# Tuning an antibody against a clostridial HMA domain

The target is an HMA domain-containing protein from Clostridia, and the binder is an antibody Fv. All structures and binding outcomes here are computed estimates, and none has been measured.

Target sequence: MKIKYTITGLDCPNCAAKLADKMSALDGVDSAKINFLTEKLTVETSLEENAAYALLQDAASAFSRDVKIEK

Starting design: VH: EVQLVESGGGLVQPGGSLRLSCAASGFSLSSYAIHWVRQAPGKGLEWVASIYLDFDFTYYADSVKGRFTISADTSKNTAYLQMNSLRAEDTAVYYCARGLLVFKGSSEYKHSYWGQGTLVTVSS VL: DIQMTQSPSSLSASVGDRVTITCRASQSIYPFLAWYQQKPGKAPKLLIYSASSLASGVPSRFSGSRSGTDFTLTISSLQPEDFATYYCQQYFLISSPRTFGQGTKVEIK

Here is the predicted structure of the unmutated complex.
Amino acid sequence: MKIKYTITGLDCPNCAAKLADKMSALDGVDSAKINFLTEKLTVETSLEENAAYALLQDAASAFSRDVKIEK
Amino acid sequence: EVQLVESGGGLVQPGGSLRLSCAASGFSLSSYAIHWVRQAPGKGLEWVASIYLDFDFTYYADSVKGRFTISADTSKNTAYLQMNSLRAEDTAVYYCARGLLVFKGSSEYKHSYWGQGTLVTVSS
Amino acid sequence: DIQMTQSPSSLSASVGDRVTITCRASQSIYPFLAWYQQKPGKAPKLLIYSASSLASGVPSRFSGSRSGTDFTLTISSLQPEDFATYYCQQYFLISSPRTFGQGTKVEIK
């Protein structure tokens, strides 16, 4: 399943890349890519959408409290 | 070989303080979540607190918030549980554990490692 | 916080019996549930992770399953070494409590 989100609150392209790597390491997330300039997060996952969102938002909040993922 | 060794348990009066230590070997403490889990005599397992340095996290059970502080010293590869304002209901064996994580993959995230436990007795 | 309701609190069984223990989560935790075995005076030992995956070195008579928020540990043919207390534990999310069920004591009949 491929899902696109809006992701806000990142400070720089390197921060976005680091967060995408951490999200890609999550169990059940096949890939996660963040385009810093367009503020888009693209995720390929075998998880149910609500599980994917919960794990991704948790990882984002763990990375920085200012990072928010919008469905 | 992954190993966790708890120390610092003992007898303390209500209102007193103790500091527990969890010395880790065979892995870098900063790379994994470390948990304190306690078990009162004849009772079940109760999660107490967690630290995950890679994500700069600490979390506490409601029963210990404001009284207990989890911390770590990466230079000594050791986690700590500072326990203040101790109560009789805090009497338990305290385990430290390297637990499961929600990350992909190899056996390092799909294993659970526990120490032998250290007894804390809070009694007049 | 996520509550884990484990049942039964105890059971008596004979060697060779099929034993079933259940946990219910108060909300979805997907497959991020573990089962532990604990013998008196020892630290818990991991049996099952991700609801149904067998931990290394654990006999194949142990199995786990998930239906929604209901999780089951099954021992297909109870052995003498399986008399112990069993706990479920959720580990959903990096930043959440690691909540345990209250335990199930399996005793010899």

Numbering runs sequentially along each chain, and binder residues are marked heavy or light.

The starting design sits across two target helices and their neighboring loops. Heavy Asp54 forms a salt bridge with target Lys22, while heavy Phe55 and Phe57 lean on target Ala62. CDR-H3 follows the target from Ser24 to Val29, making hydrogen bonds to its backbone. Light Tyr30 lies near target Glu48, and CDR-L3 covers the helix bearing target Ala54, Leu55 and Asp58. Each variant is built on the running best, initially this design.

## Light I94F

Light Ile94, in CDR-L3, hydrogen-bonds through its backbone to target Asp58. Against the running best, I94F is predicted to bind worse. The phenylalanine keeps that bond and adds contact with target Leu26, Asp58 and Ala59, so the contacts do not explain the decline. The substitution is dropped.

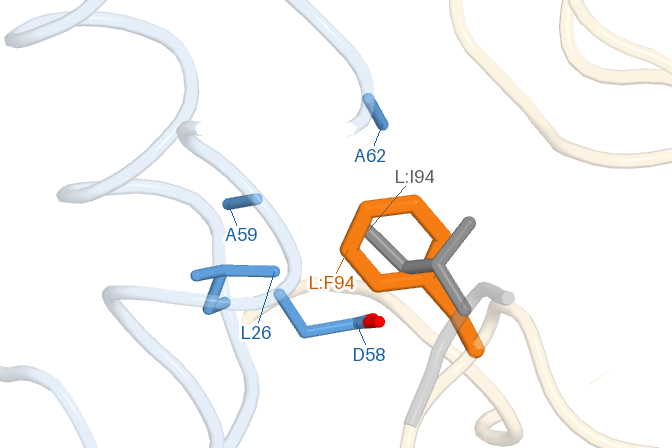
Light I94F beside target Leu26, Asp58, Ala59 and Ala62, with the old side chain gray, the new one orange and target residues blue. Dashes in these pictures mark polar contacts in a single prediction; the text follows the consensus of the predictions, so the two can differ.

## Light L93V

Next door, light Leu93 rests against target Leu55 and Asp58. Modelling suggests that L93V makes the binder less potent than the running best. The variant has no reliably predicted placement, so its contacts cannot be read. Valine may be too short to reach target Leu55, and leucine stays.

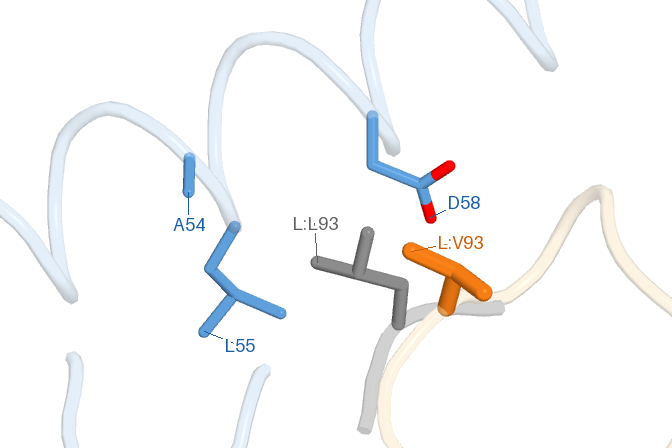
Light L93V with target Ala54, Leu55 and Asp58.

## Heavy K104L

Heavy Lys104, in CDR-H3, hydrogen-bonds to the backbone of target Ser24 and Val29, makes a main-chain bond with Ala25, and lies against Ala25 and Leu26. With K104L, predicted affinity falls below the running best. Leucine only grazes target Ala25 and Leu26. It has no side-chain donor for the carbonyls exposed where a helix ends, which probably contributes. Lysine is retained.

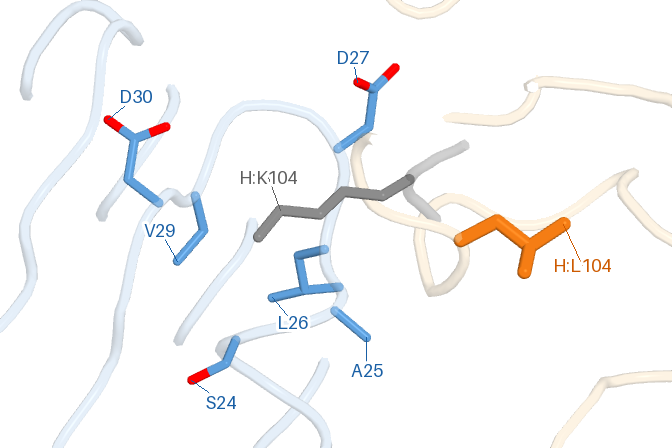
Heavy K104L by the target stretch from Ser24 to Asp30.

## Light S95K

Light Ser95, in CDR-L3, hydrogen-bonds to target Asp58 through both backbone and side chain. The S95K variant is predicted to be about as good a binder as the running best. Lysine keeps the backbone bond and reaches target Ser61 and Ala62, while heavy Phe57 loses Ala62. No salt bridge to Asp58 appears, and the gains and losses may cancel. Serine stays.

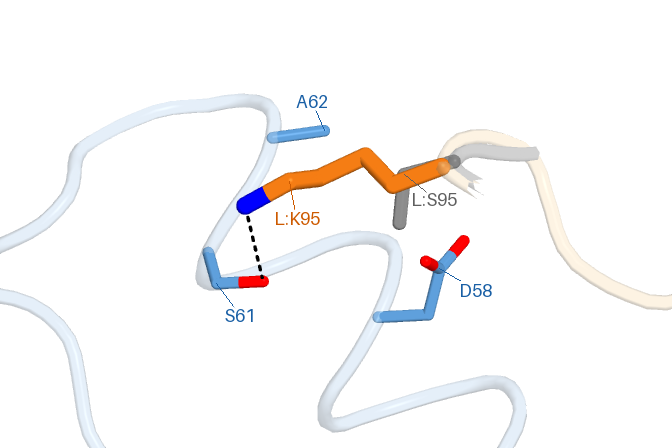
Light S95K with target Asp58, Ser61 and Ala62.

## Heavy F103W + light L93K + light S95R

Heavy Phe103 covers target Ala25 and Leu26, light Leu93 meets target Leu55 and Asp58, and light Ser95 bonds to Asp58. With these substitutions, the binder is expected to underperform the running best. The model cannot place it with confidence, and no single change can be blamed. Positive charges near an aspartate look attractive on paper, but this combination is discarded.

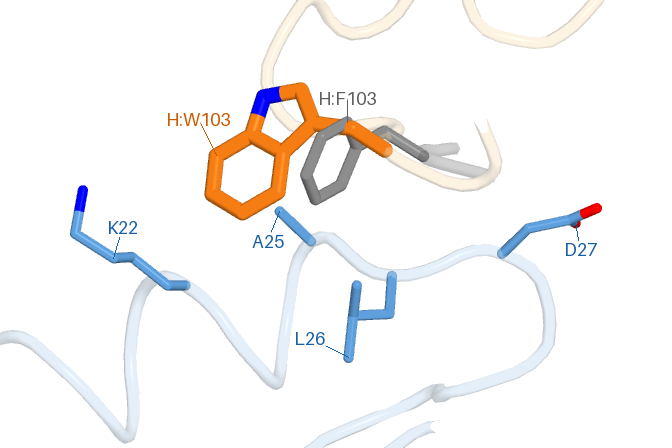
Heavy F103W with target Lys22, Ala25, Leu26 and Asp27.

## Heavy D54Y + F55L + K104H

In CDR-H2, heavy Asp54 pairs with target Lys22, and heavy Phe55 touches Lys22 and Ala62. Heavy Lys104 grips the backbone around target Ala25. The computed result is roughly equivalent to the running best.

Heavy Tyr54 merely brushes target Ala25, and heavy His104 skims Asp27. Heavy Val102 loses its backbone bond to Asp27, and heavy Phe103 leaves Leu26. In exchange, heavy Leu55 gains a backbone bond to target Lys22 and contact with Ala25 and Leu26, while heavy Leu101 meets Asp27. A shifted pose seems to compensate for the losses, and nothing is carried forward.

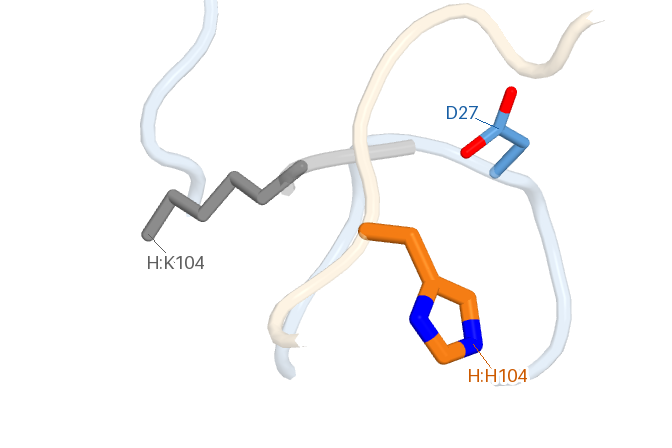
Heavy K104H near target Asp27, with the old binder laid onto the new pose.

## Light P31F

Light Pro31, in CDR-L1, has no consistent contact with the target. P31F is predicted to make the binder more potent than the running best. The new ring lies against target Asp27 and Leu47, spanning two loops. It likely buries surface that proline could not reach, with Leu47 as a natural hydrophobic partner. This variant becomes the running best.

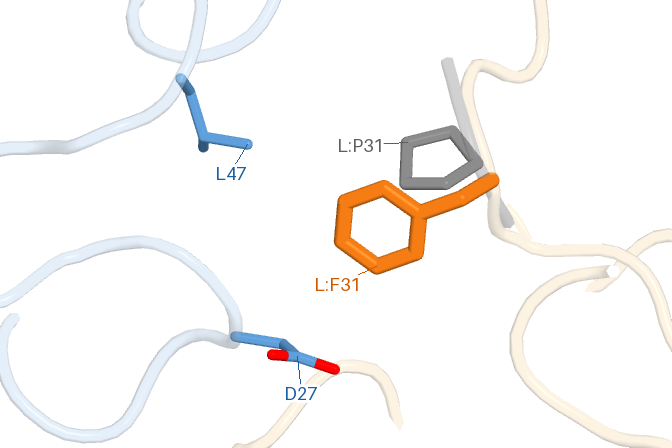
Light P31F with target Asp27 and Leu47.

## Heavy F55W + L101S + G105P

Heavy Phe55 touches target Lys22 and Ala62, whereas heavy Leu101 and Gly105, in CDR-H3, make no lasting contact. For this variant, predicted affinity rises above the running best.

Heavy Trp55 extends to target Ala59 and Phe63 as well, heavy Pro105 meets target Asp27, and heavy Ser101 stays off the target. Heavy Asp54 adds a backbone bond to target Lys22, heavy Val102 reaches Leu26, and light Ile94 reaches Ala62, although heavy Lys110 loses a salt bridge to Asp27. The larger ring may fill the space between the helices, and proline may stiffen CDR-H3, but their shares cannot be separated. All three substitutions join the running best.

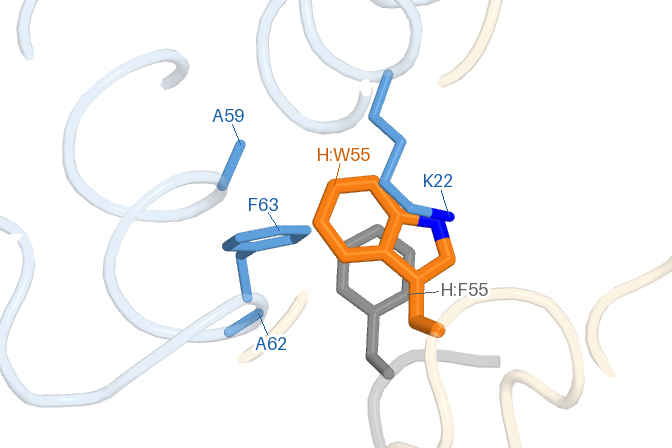
Heavy F55W with target Lys22, Ala59, Ala62 and Phe63.

## Light F32W + L93G + S95P

In the running best, light Phe32 contacts target Asp27 and Leu55, light Leu93 covers Ala54, Leu55 and Asp58, and light Ser95 bonds to Asp58. This variant is modelled as a worse binder than the running best.

Light Trp32 keeps target Leu55 but trades Asp27 for Leu47 and Ala51. Light Gly93 hardly reaches Asp58, and light Pro95, lacking both a hydroxyl and a backbone NH, loses its hold. Light Tyr30 and Ile94 gain contacts, but the heavy Asp54 salt bridge goes. A loosened CDR-L3 is one plausible cause, and the set is dropped.

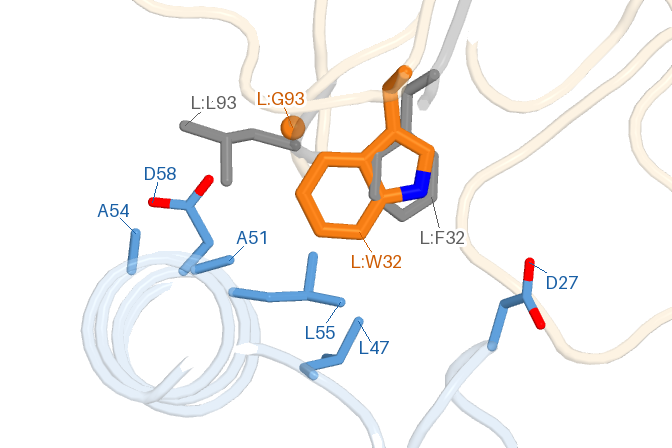
Light F32W and L93G with target Asp27, Leu47, Ala51, Ala54, Leu55 and Asp58.

## Light Y30Q + F32M + I94T

Light Tyr30 lies against target Glu48 and Ala51 and bonds to the Ala51 backbone. Light Phe32 touches target Asp27 and Leu55, while light Ile94 bonds to Asp58 and touches Ala62. Carrying these substitutions, the binder is expected to trail the running best.

Light Gln30 hydrogen-bonds to target Glu48, light Met32 keeps the old partners, and light Thr94 adds a bond to Asp58 but leaves Ala62. Meanwhile, heavy Asp54 loses its bonds to target Lys22, and heavy Trp55 loses Phe63. Exposed hydrogen bonds compete with water and may not repay those losses. None of the three is kept.

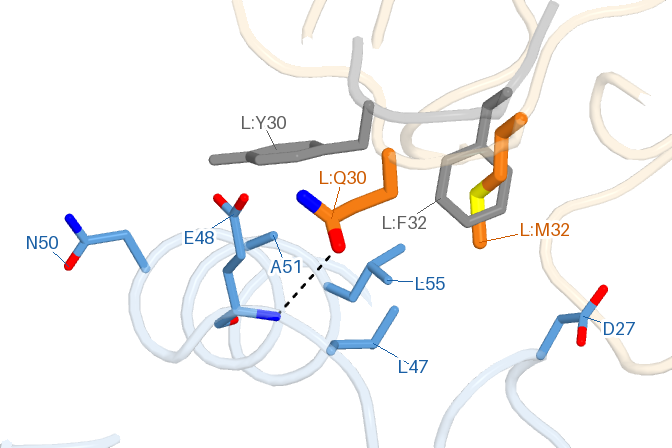
Light Y30Q and F32M with target Asp27, Leu47, Glu48, Asn50, Ala51 and Leu55.

## Heavy E108D

Heavy Glu108, in CDR-H3, makes no persistent target contact. The prediction puts E108D about level with the running best. Aspartate also stays clear of the target, so shortening the side chain while keeping its charge probably changes little. Glutamate remains.

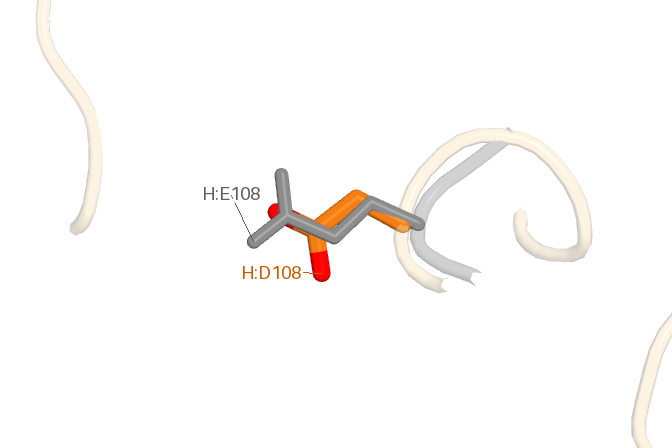
Heavy E108D, with no target residue close enough to draw.

## Light I94L

Light Ile94 has its backbone bond to target Asp58 and its contact with Ala62. I94L is predicted to leave the binder about as potent as the running best. Leucine keeps the bond and loses the Ala62 contact, which suggests that this contact is dispensable when size and hydrophobicity are preserved. Isoleucine stays.

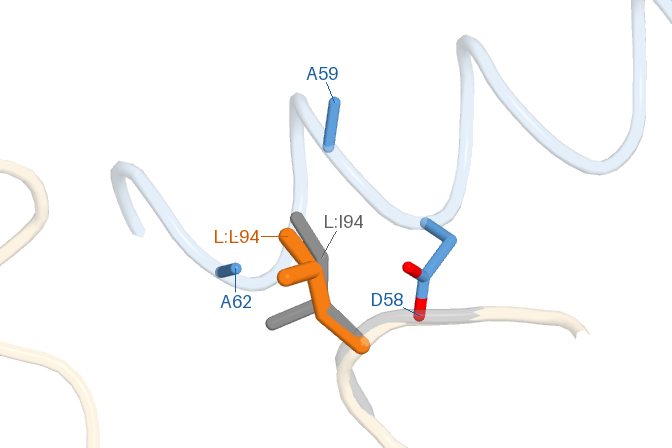
Light I94L with target Asp58, Ala59 and Ala62.

## Light F32N

Light Phe32, in CDR-L1, sits against target Asp27 and Leu55. With F32N, computed affinity drops far below the running best. Asparagine makes no stable contact, light Phe31 loses target Leu47, and light Leu93 loses Ala54. A small polar group is a poor cover for Leu55, and the ring probably also supports its neighbors. Phenylalanine is retained.

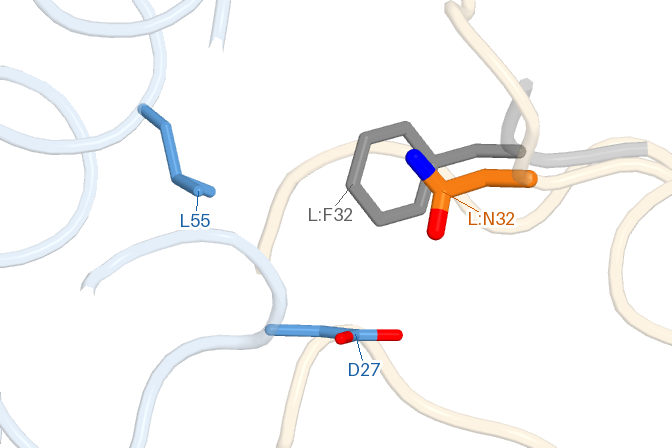
Light F32N with target Asp27 and Leu55.

## Light I94N

This substitution puts an amide in place of light Ile94, which bonds to target Asp58 and touches Ala62. The variant is predicted to be a worse binder than the running best. The backbone bond survives, but the Ala62 contact goes. Heavy Phe57 also leaves Ala62, and heavy Asp54 releases target Lys22. Taken with the phenylalanine and leucine results, this suggests that a medium aliphatic side chain fits best here. Isoleucine is kept.

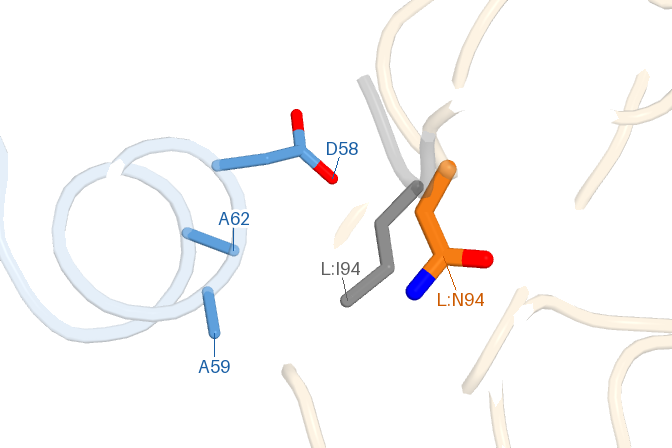
Light I94N with target Asp58, Ala59 and Ala62.

## Heavy W55F + heavy P105G + light F31P

Heavy Trp55 contacts target Lys22, Ala59, Ala62 and Phe63, heavy Pro105 touches Asp27, and light Phe31 spans Asp27 and Leu47. With all three returned to their starting residues, the binder is expected to fall far short of the running best.

Heavy Phe55 reaches only target Lys22 and Ala62, heavy Gly105 and light Pro31 lose touch, and the heavy Asp54 salt bridge disappears. Only heavy L101S now differs from the start, so it apparently cannot sustain the gains alone. The reversions are discarded.

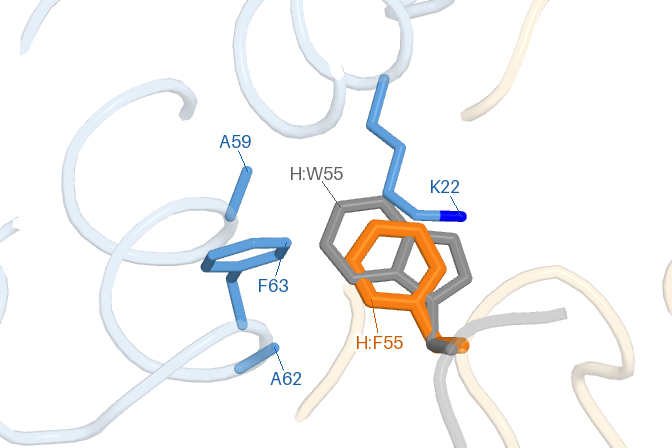
Heavy W55F with target Lys22, Ala59, Ala62 and Phe63.

## Light F31L

Light Phe31 lies against target Asp27 and Leu47. Compared with the running best, F31L is predicted to bind worse. Leucine holds neither contact, although light Tyr30 picks up target Asn50. Since proline also fails to engage, this position seems to need the reach and flat face of a ring. Phenylalanine stays.

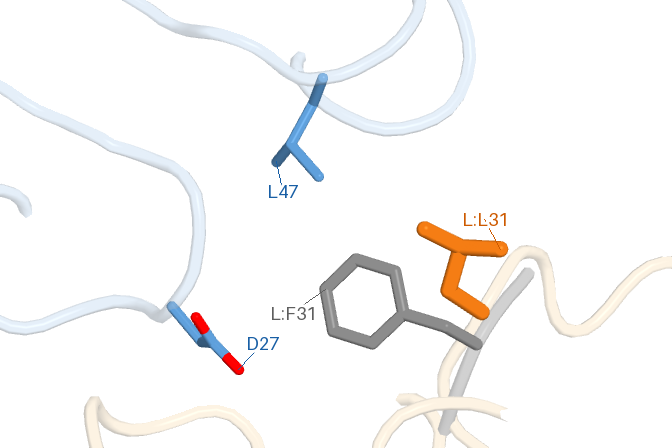
Light F31L with target Asp27 and Leu47.

## The final design

The best design overall carries light P31F and heavy F55W + L101S + G105P. It is predicted to bind far better than the starting design, with moderate confidence in the modelled interface.

Final design: VH: EVQLVESGGGLVQPGGSLRLSCAASGFSLSSYAIHWVRQAPGKGLEWVASIYLDWDFTYYADSVKGRFTISADTSKNTAYLQMNSLRAEDTAVYYCARGLSVFKPSSEYKHSYWGQGTLVTVSS VL: DIQMTQSPSSLSASVGDRVTITCRASQSIYFFLAWYQQKPGKAPKLLIYSASSLASGVPSRFSGSRSGTDFTLTISSLQPEDFATYYCQQYFLISSPRTFGQGTKVEIK

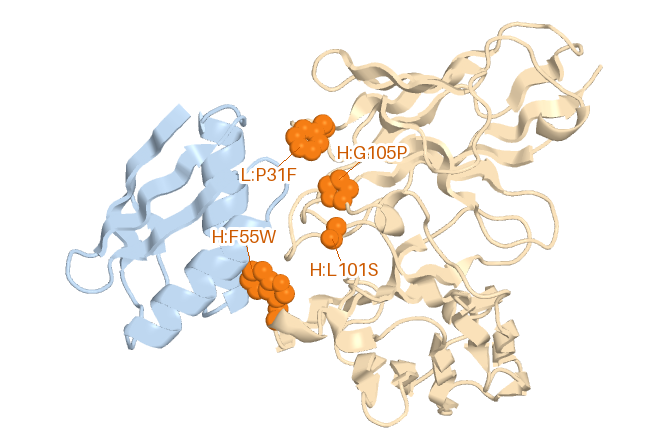
The final complex, with the target pale blue, the binder pale orange and side chains that differ from the start as orange spheres.

## What this target wants from a binder

The predictions favor aromatic cover in CDR-L1: phenylalanine at light 31 over target Asp27 and Leu47, and at light 32 over Asp27 and Leu55. They also favor tryptophan at heavy 55, reaching from target Lys22 to Phe63, together with proline at heavy 105 and serine at heavy 101, though these are supported only as a group.

Around this core, the favored design keeps heavy Asp54 paired with target Lys22, and heavy Val102, Phe103 and Lys104 along the target's Ser24 to Val29 stretch, with lysine supplying a donor to the backbone. In CDR-L3, the predictions favor leucine at light 93 against target Leu55, isoleucine or leucine at light 94, and backbone bonds from light 94 and 95 to target Asp58. Light 95 tolerates lysine, and heavy 108 tolerates aspartate.

The predictions argue most strongly against a small polar residue at light 32 and against reverting heavy 55, heavy 105 and light 31 together. They also disfavor leucine or proline at light 31, valine at light 93, phenylalanine or asparagine at light 94, and leucine at heavy 104.